Q: The target is a CdiI immunity protein domain-containing protein from Alteromonadales, and the binder is an antibody Fv.

Target: MNRVEALEQIITFGGFREEAFGELVNFAFDCEVELFEVNNDILEVVLKKYLSNFISSDELEEWANFIECRDDVNYAKVEGFIYALANPELMGKITDNKIYKMLEVLSAS

Starting design: VH: QVQLVQSGAEVKKPGASVKVSCKAFGYNFELQAMHWVRQAPGQGLEWVGWIIPKKGDTNYAQKFQGRVTMTRDTSISTAYMELSRLRSDDTAVYYCARMGKDTRGIEIWGQGTMVTVSS VL: DIQMTQSPSSVSASVGDRVTIACRASESVSSYLNWYQQRPGKAPQLLIYAASNLYSGVPSRFSGSGSGTDFTLTINSLQPEDFATYYCQQTNSDSMTFGGGTKLEIK

The two are predicted to dock like this:
């Protein structure tokens, strides 16, 4: 799989997520081009995976940290949500109620 | 104590529809997904889909897309699964279920509802 | 969908025996593999999650191992209450799928 495909698998919680992490070690850390965008639709899908109990609070936090650490990922449209998920000690614990409220804000915008 | 209590057995003819109910106790029904799983006699388990009750968001397995409808009534903490255009191979026990986040496994099952489709 | 294949389809064993049940996935599921026990006339019950972790209240005679595509459930010192059908389940995909089951009969 190529770099963009690996980013997609990781960011969407795809079935080849573990393989995708392995593939990313084959590419340079530095990338001056943003190769993948995290938009409202992707965030909504991931938040629903949490509410359907497919992913845990720890997995959702790690997902947000991964996105924040990547130069090749554009998350500007959802930056506030990613920050809150990456920093639960500052922004509050990840719970069903918190994630549902995030979905409500997404649908109102 | 978390508990899921389902409606009673149903006998249907091919082409009909069936609606199974699942009443939830002991947790926040509105915020947690309700899963549905079926098991044909002597066969394995098949995931049907889920509903998140508060706004009724659903996700269905591809096999059931177009034939299944999941709904709820949050005032009575009850989820519903309706399967239409029934065939004889829809004969199965239908379970409502709650999945655990830490296990990704089904930790709470309803008692099951037998649906028999026969001419 | 990820196909899950269990073997054997049935096994007969005596109390005190060690029994091993296999589960194979059509593609890697990492360690996202659960095991269930289903007694006749009952809903399934979670035994093992994430390949090797015992669910709450499950006796230590049950164990799970494996990763990727090949997984094993082991019952050490089989007891009469272990008469049941056992299912594996992958949760690597949110289109989760189950194995066909292994029926364990006690002699």
């Amino acid at each position: 799989m190529n770099r963009v495909e690996a980013l997609e698998q990781i960011i969407t919680f795809g079935g080849f997520r573990e393989e995708a992490f392995g593939e990313l070690v084959n590419f340079a850390f530095d990338c001056e081009v943003e190769l993948f965008e995290v938009n409202n639709d992707i965030l909504e899908v991931v938040l629903k995976k949490y509410l359907s109990n497919f992913i845990s609070s720890d997995e959702l936090e790690e997902w947000a940290n991964f996105i924040e650490c990547r130069d090749d990922v554009n998350y500007a449209k959802v930056e506030g949500f990613i920050y809150a998920l990456a920093n639960p000690e500052l922004m509050g614990k990840i719970t069903d109620n918190k994630i549902y409220k995030m979905l409500e804000v997404l649908s109102a915008s | 104590q978390v508990q899921l209590v389902q409606s009673g057995a149903e006998v249907k003819k091919p082409g009909a529809s069936v609606k199974v109910s699942c009443k939830a106790f002991g947790y926040n029904f509105e915020l947690q997904a309700m899963h549905w799983v079926r098991q044909a006699p002597g066969q394995g388990l098949e995931w049907v889909g889920w509903i998140i009750p508060k706004k009724g968001d659903t996700n269905y397995a591809q096999k059931f897309q177009g034939r299944v409808t999941m709904t709820r009534d949050t005032s009575i903490s009850t989820a519903y699964m309706e399967l239409s255009r029934l065939r004889s191979d829809d004969t199965a026990v239908y379970y409502c279920a709650r999945m655990g986040k830490d296990t990704r496994g089904i930790e709470i099952w309803g008692q099951g509802t037998m649906v028999t489709v026969s001419s | 969908d990820i196909q899950m294949t269990q073997s054997p389809s049935s096994v007969s064993a005596s109390v005190g025996d060690r029994v091993t049940i296999a589960c194979r996935a059509s593609e890697s599921v990492s360690s996202y593999l659960n095991w269930y026990q289903q007694r006749p006339g009952k809903a399934p019950q979670l035994l093992i999650y994430a390949a090797s972790n015992l669910y709450s209240g499950v006796p230590s005679r049950f164990s799970g191992s494996g990763s990727g595509t090949d997984f094993t459930l082991t019952i050490n010192s089989l007891q009469p209450e272990d008469f049941a059908t056992y299912y594996c389940q992958q949760t690597n995909s949110d289109s989760m799928t189950f194995g066909g089951g292994t029926k364990l009969e006690i002699k």

How does this design sit?

A: All structures and binding outcomes here are computed, not measured. Numbering runs sequentially along each chain.

Heavy-chain A33, H35 and W50 meet target S52, while CDR-H3 lies against target N53 and F54. Heavy-chain L31, K54 and K55 rest on target Y100. Salt bridges join heavy-chain D57, K101 and R104 to target K48, D96 and E59, respectively, and light-chain D94 to target K49.

Q: Where does the variant with heavy-chain K54->R + K55->Y + D57->W and light-chain N92->F stand against the start?

A: Behind it in predicted binding, so the start remains the working design. Heavy-chain R54 and Y55 stay on target Y100, and Y55 hydrogen-bonds to target E104, but heavy-chain W57 trades a salt bridge for packing. Light-chain F92 bonds to target R17 instead of G15. The extra aromatic contact may not repay the lost charge pair.

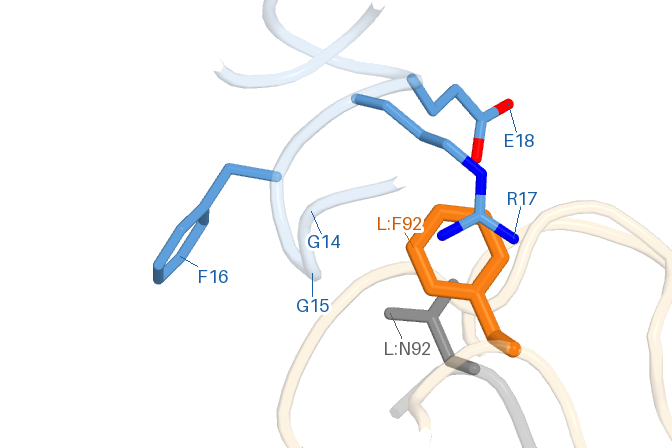
Light-chain N92->F beside target G15 and R17, with the old side chain gray, the new one orange and target residues blue. Each close-up shows one of several predicted models, with close polar atoms joined by dashes; the text follows the consensus of the predictions, so the two can differ.

Q: Is heavy-chain K55->L + R104->K expected to increase affinity?

A: Yes, a large increase is expected, and this becomes the working design. Heavy-chain L55 still touches target Y100, and heavy-chain K104 preserves arginine's contacts with target F54 and E59. Heavy-chain H35 and W47 also close in on target F54. Leucine plausibly suits the tyrosine ring better than charged lysine, though neither change is isolated.

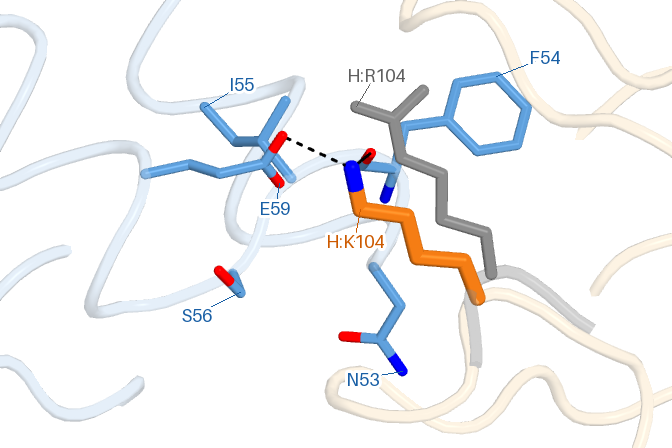
Heavy-chain R104->K beside target F54 and E59.

Q: Does light-chain S30->Y + Y32->L + S95->T weaken or strengthen the grip?

A: It weakens the modelled grip and is dropped. Light-chain Y30 reaches target E19 as well as E18, but light-chain L32 and T95 lose glancing contacts with target E59 and F54. Light-chain D94's hydrogen bond to target G15 also disappears.

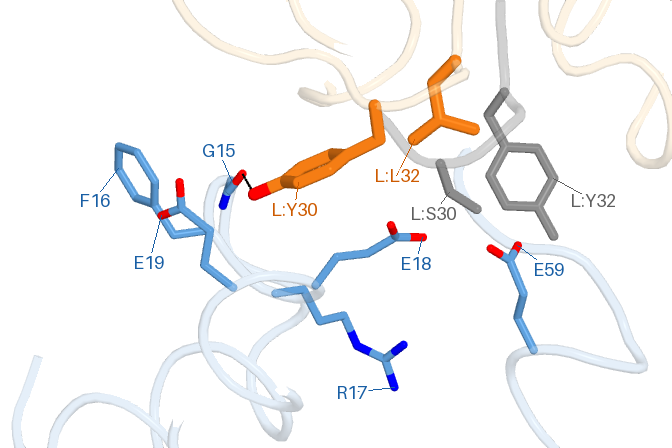
Light-chain S30->Y + Y32->L with target E18, E19 and E59.

Q: How does heavy-chain K54->R + T103->N with light-chain A51->T compare with the working design?

A: It is predicted to come out ahead, and all three changes carry forward. Heavy-chain T103 had no lasting contact, whereas N103 hydrogen-bonds to the backbone of target N53 and F54, which may explain the gain. Heavy-chain R54 remains on target Y100, and light-chain position 51 stays off the interface.

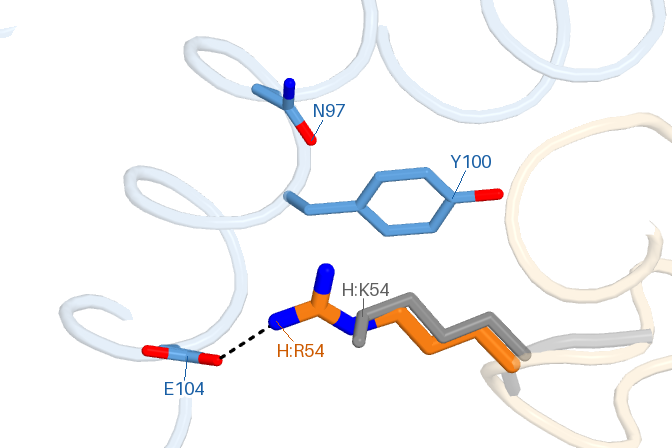
Heavy-chain K54->R near target Y100 and E104.

Q: Should heavy-chain K101->R with light-chain N92->I + S95->T raise affinity?

A: No, a decrease is expected, so the working design stands. Heavy-chain R101 keeps the salt bridge and adds a bond to target Y50's backbone. However, nonpolar light-chain I92 loses the hydrogen bond to target G15, and heavy-chain H35 loses its bond to target S52.

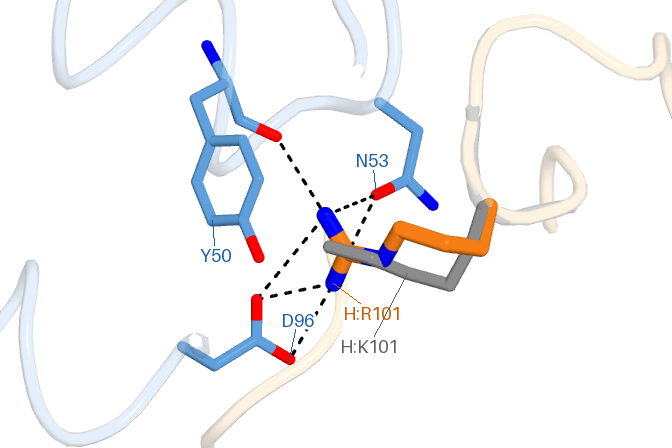
Heavy-chain K101->R with target Y50, N53 and D96.

Q: What does heavy-chain K101->R with light-chain T91->L do to the grip?

A: The predicted grip is essentially unchanged, and neither change is kept. Heavy-chain R101 again reaches target Y50, while light-chain L91 touches target F54 as threonine did. Heavy-chain W47 and W50 join that ring, but heavy-chain N103 loses its bonds to the target backbone, so gains and losses may cancel.

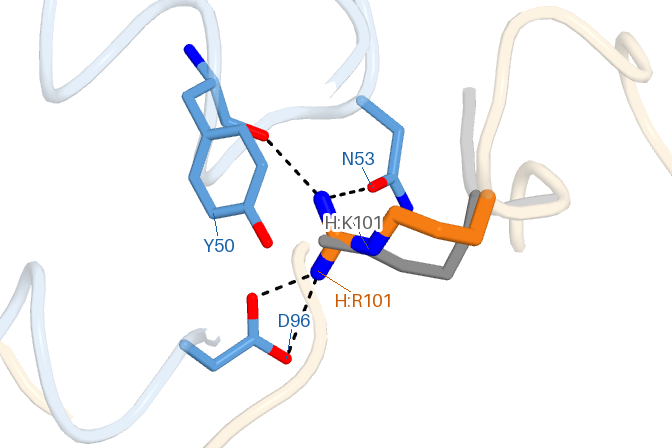
Heavy-chain K101->R among target Y50, N53 and D96.

Q: Where does heavy-chain M99->Y with light-chain D94->L stand?

A: Behind the working design in predicted binding. Heavy-chain Y99 retains methionine's contacts, and light-chain L94 extends from target K49 to K48 and F54. Yet heavy-chain H35's bond and W50's packing at target S52 vanish, perhaps because the larger side chains shift the fit.

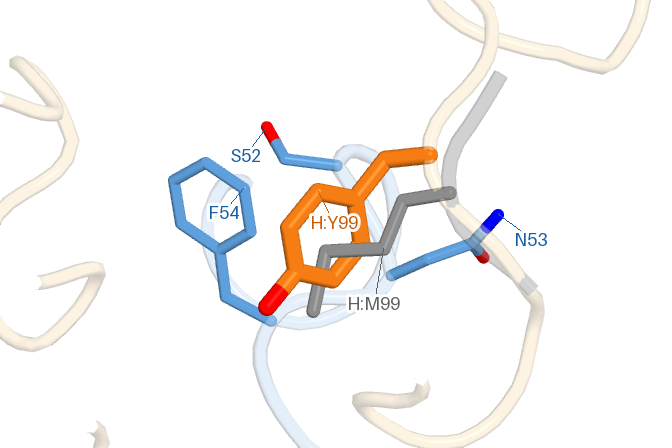
Heavy-chain M99->Y beside target S52, N53 and F54.

Q: Is higher affinity expected from heavy-chain L31->K with light-chain T91->Y?

A: No, lower affinity is expected, and both are dropped. Heavy-chain K31 adds a hydrogen bond to target N97, and light-chain Y91 adds one to target F54's backbone. Meanwhile, heavy-chain D102 leaves target S56 and heavy-chain N103 loses its backbone bonds. These exchanges don't clearly explain the decline.

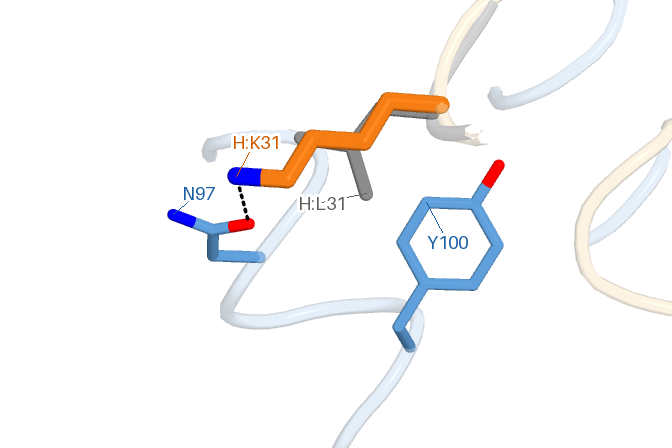
Heavy-chain L31->K near target N97 and Y100.

Q: Does heavy-chain L55->Y + K101->R with light-chain T91->L + S95->T tighten or loosen the grip?

A: It loosens the computed grip, so nothing is kept. Heavy-chain Y55 stays on target Y100, heavy-chain R101 gains target Y50, and the changed light-chain residues keep their contacts. Comparison with the level variant points to heavy-chain L55->Y, light-chain S95->T or both, without an evident reason in their contacts.

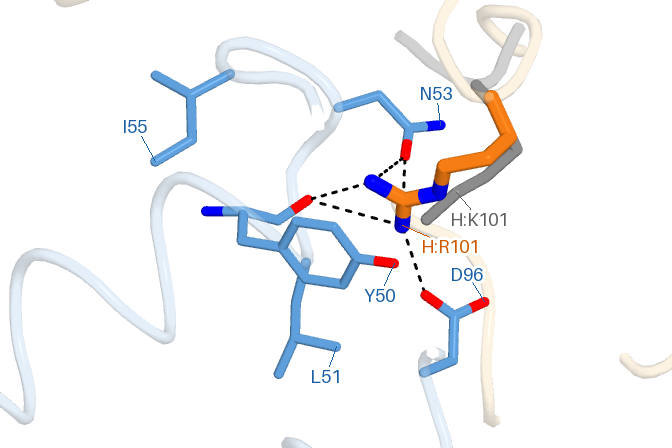
Heavy-chain K101->R with target Y50, N53, I55 and D96.

Q: Where does heavy-chain L55->H + K101->N with light-chain S93->E land?

A: Far behind in predicted binding. The model cannot place this variant reliably, so its contacts are unknown. Neutral asparagine cannot preserve the salt bridge to target D96, which is one possible cause.

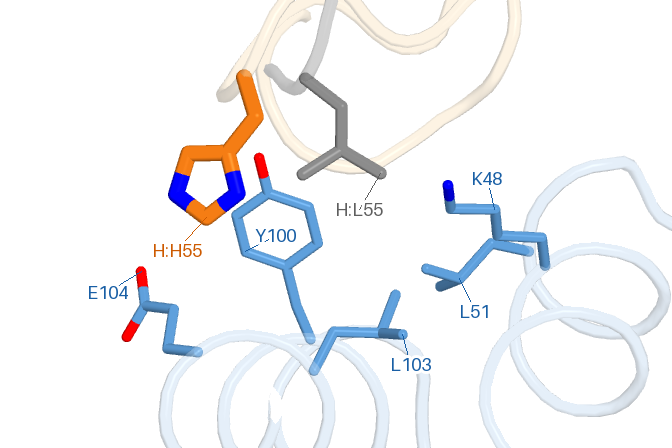
Heavy-chain L55->H with target K48, L51 and Y100.

Q: Would heavy-chain L31->F + M99->Q with light-chain M96->V increase affinity?

A: No, a large decrease is expected. Heavy-chain F31 leaves target Y100 for D96. Both methionines touched target F54, but neither replacement does, and heavy-chain H35 lets go too. Stripping nonpolar cover from that ring is probably costly.

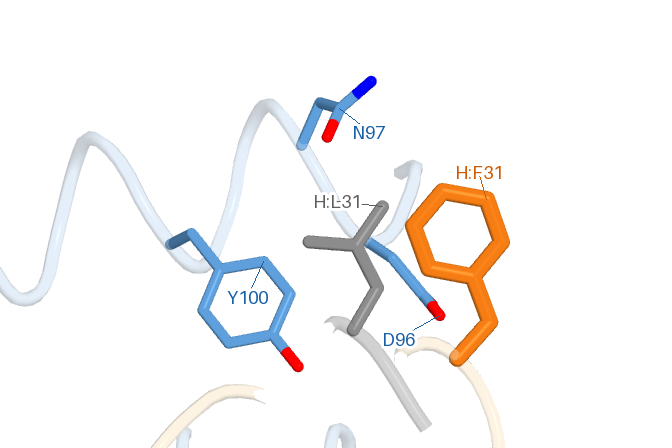
Heavy-chain L31->F beside target D96, N97 and Y100.

Q: How does the grip respond to heavy-chain L55->V with light-chain Y32->V + N92->E + S95->W?

A: It is predicted to weaken sharply. Heavy-chain V55 still meets target Y100, and light-chain W95 only grazes target F54. Light-chain V32 and E92 lose hydrogen bonds to target E59 and G15, respectively, which may unseat the light chain.

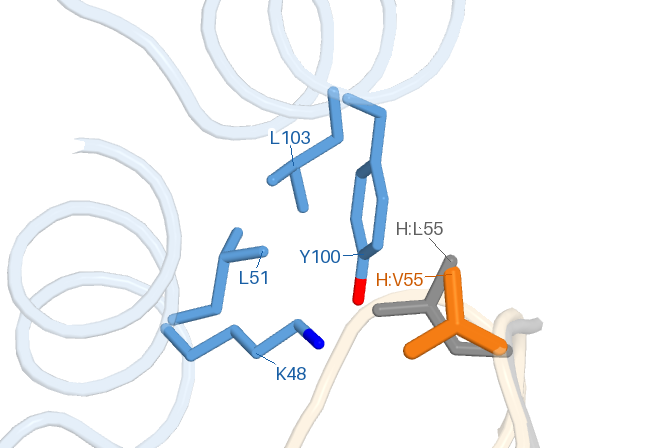
Heavy-chain L55->V near target K48, L51 and Y100.

Q: Where does heavy-chain K101->R with light-chain L33->R + T91->L + S95->T stand?

A: Ahead in predicted binding, making it the working design. Heavy-chain R101 keeps the salt bridge and exchanges lysine's bond to target N53 for bonds to the backbone of target Y50 and I55. Heavy-chain W47 and W50 join light-chain L91 on target F54, which light-chain T95 just brushes.

Only light-chain L33->R + S95->T separates this from the level variant. Light-chain R33 has no stable target contact, so any contribution from it is probably indirect.

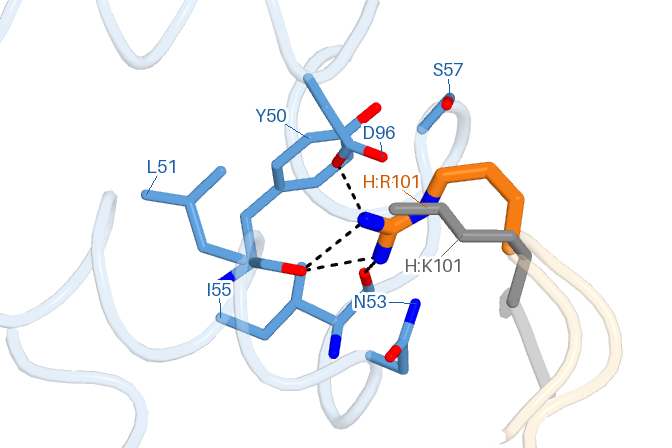
Heavy-chain K101->R among target Y50, N53, I55 and D96.

Q: Is heavy-chain A33->S + L55->Y + D57->F + K104->R expected to improve affinity?

A: No, a large drop is expected. Heavy-chain S33 and Y55 add hydrogen bonds to target S52 and E104, and heavy-chain R104 retains lysine's contacts. But heavy-chain F57 forfeits the salt bridge to target K48, as tryptophan did, suggesting that an acid suits this position.

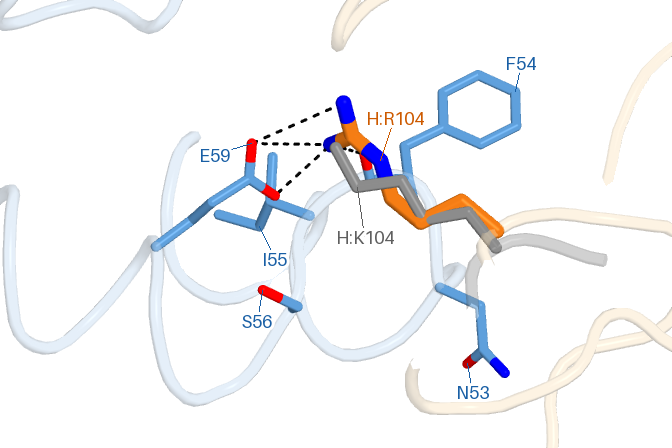
Heavy-chain K104->R beside target F54, I55 and E59.

Q: Does heavy-chain L31->I + K104->R with light-chain S93->D weaken or strengthen the grip?

A: It weakens the predicted grip and is dropped. Heavy-chain I31 keeps target Y100, while light-chain D93 swaps a bond to target F13 for a salt bridge with target K49. Heavy-chain R104 spreads onto target N53 and I55, but heavy-chain W47 and M99 lose target F54, possibly outweighing those gains.

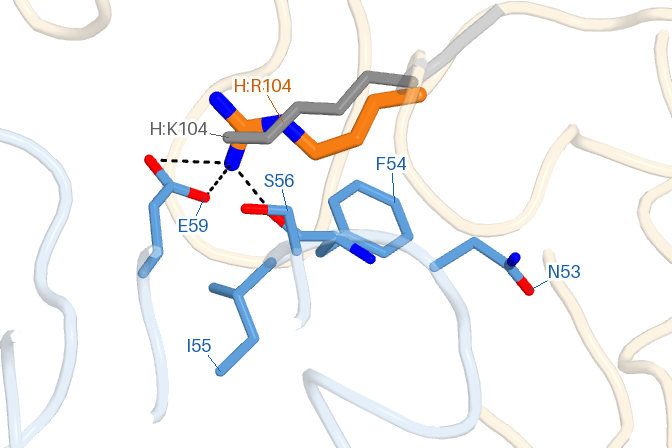
Heavy-chain K104->R with target N53, F54 and E59.

Q: Which design is best overall?

A: The one carrying heavy-chain K54->R + K55->L + K101->R + T103->N + R104->K and light-chain L33->R + A51->T + T91->L + S95->T. It is predicted to bind far better than the start, with a confidently modelled interface.

Final design: VH: QVQLVQSGAEVKKPGASVKVSCKAFGYNFELQAMHWVRQAPGQGLEWVGWIIPRLGDTNYAQKFQGRVTMTRDTSISTAYMELSRLRSDDTAVYYCARMGRDNKGIEIWGQGTMVTVSS VL: DIQMTQSPSSVSASVGDRVTIACRASESVSSYRNWYQQRPGKAPQLLIYATSNLYSGVPSRFSGSGSGTDFTLTINSLQPEDFATYYCQQLNSDTMTFGGGTKLEIK

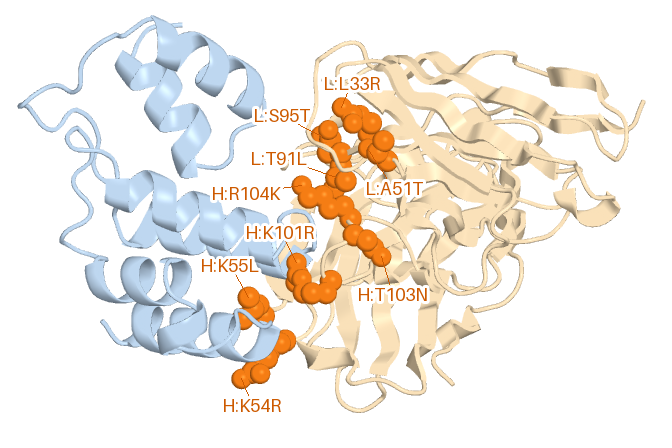
The final complex, with the target pale blue, the binder pale orange and side chains that differ from the start as orange spheres.

Q: What does this target want from a binder?

A: The predictions favor aromatic and nonpolar cover around target F54, from heavy-chain H35, W47, W50 and M99 and light-chain L91 and M96. At target Y100, they favor aliphatic heavy-chain L31, I52 and L55.

Around these patches, they favor complementary charges: heavy-chain R54, D57, R101 and K104 opposite target E104, K48, D96 and E59, respectively, and light-chain D94 opposite target K49. Hydrogen bonds to the backbone of target Y50, S52, F54 and I55 complete the fit.

They disfavor variants that uncover target F54, loosen target S52, shrink light-chain Y32, or put aromatics at heavy-chain positions 55 and 57 or arginine at heavy-chain position 104. Because the changes come in groups, each single-position preference remains an inference.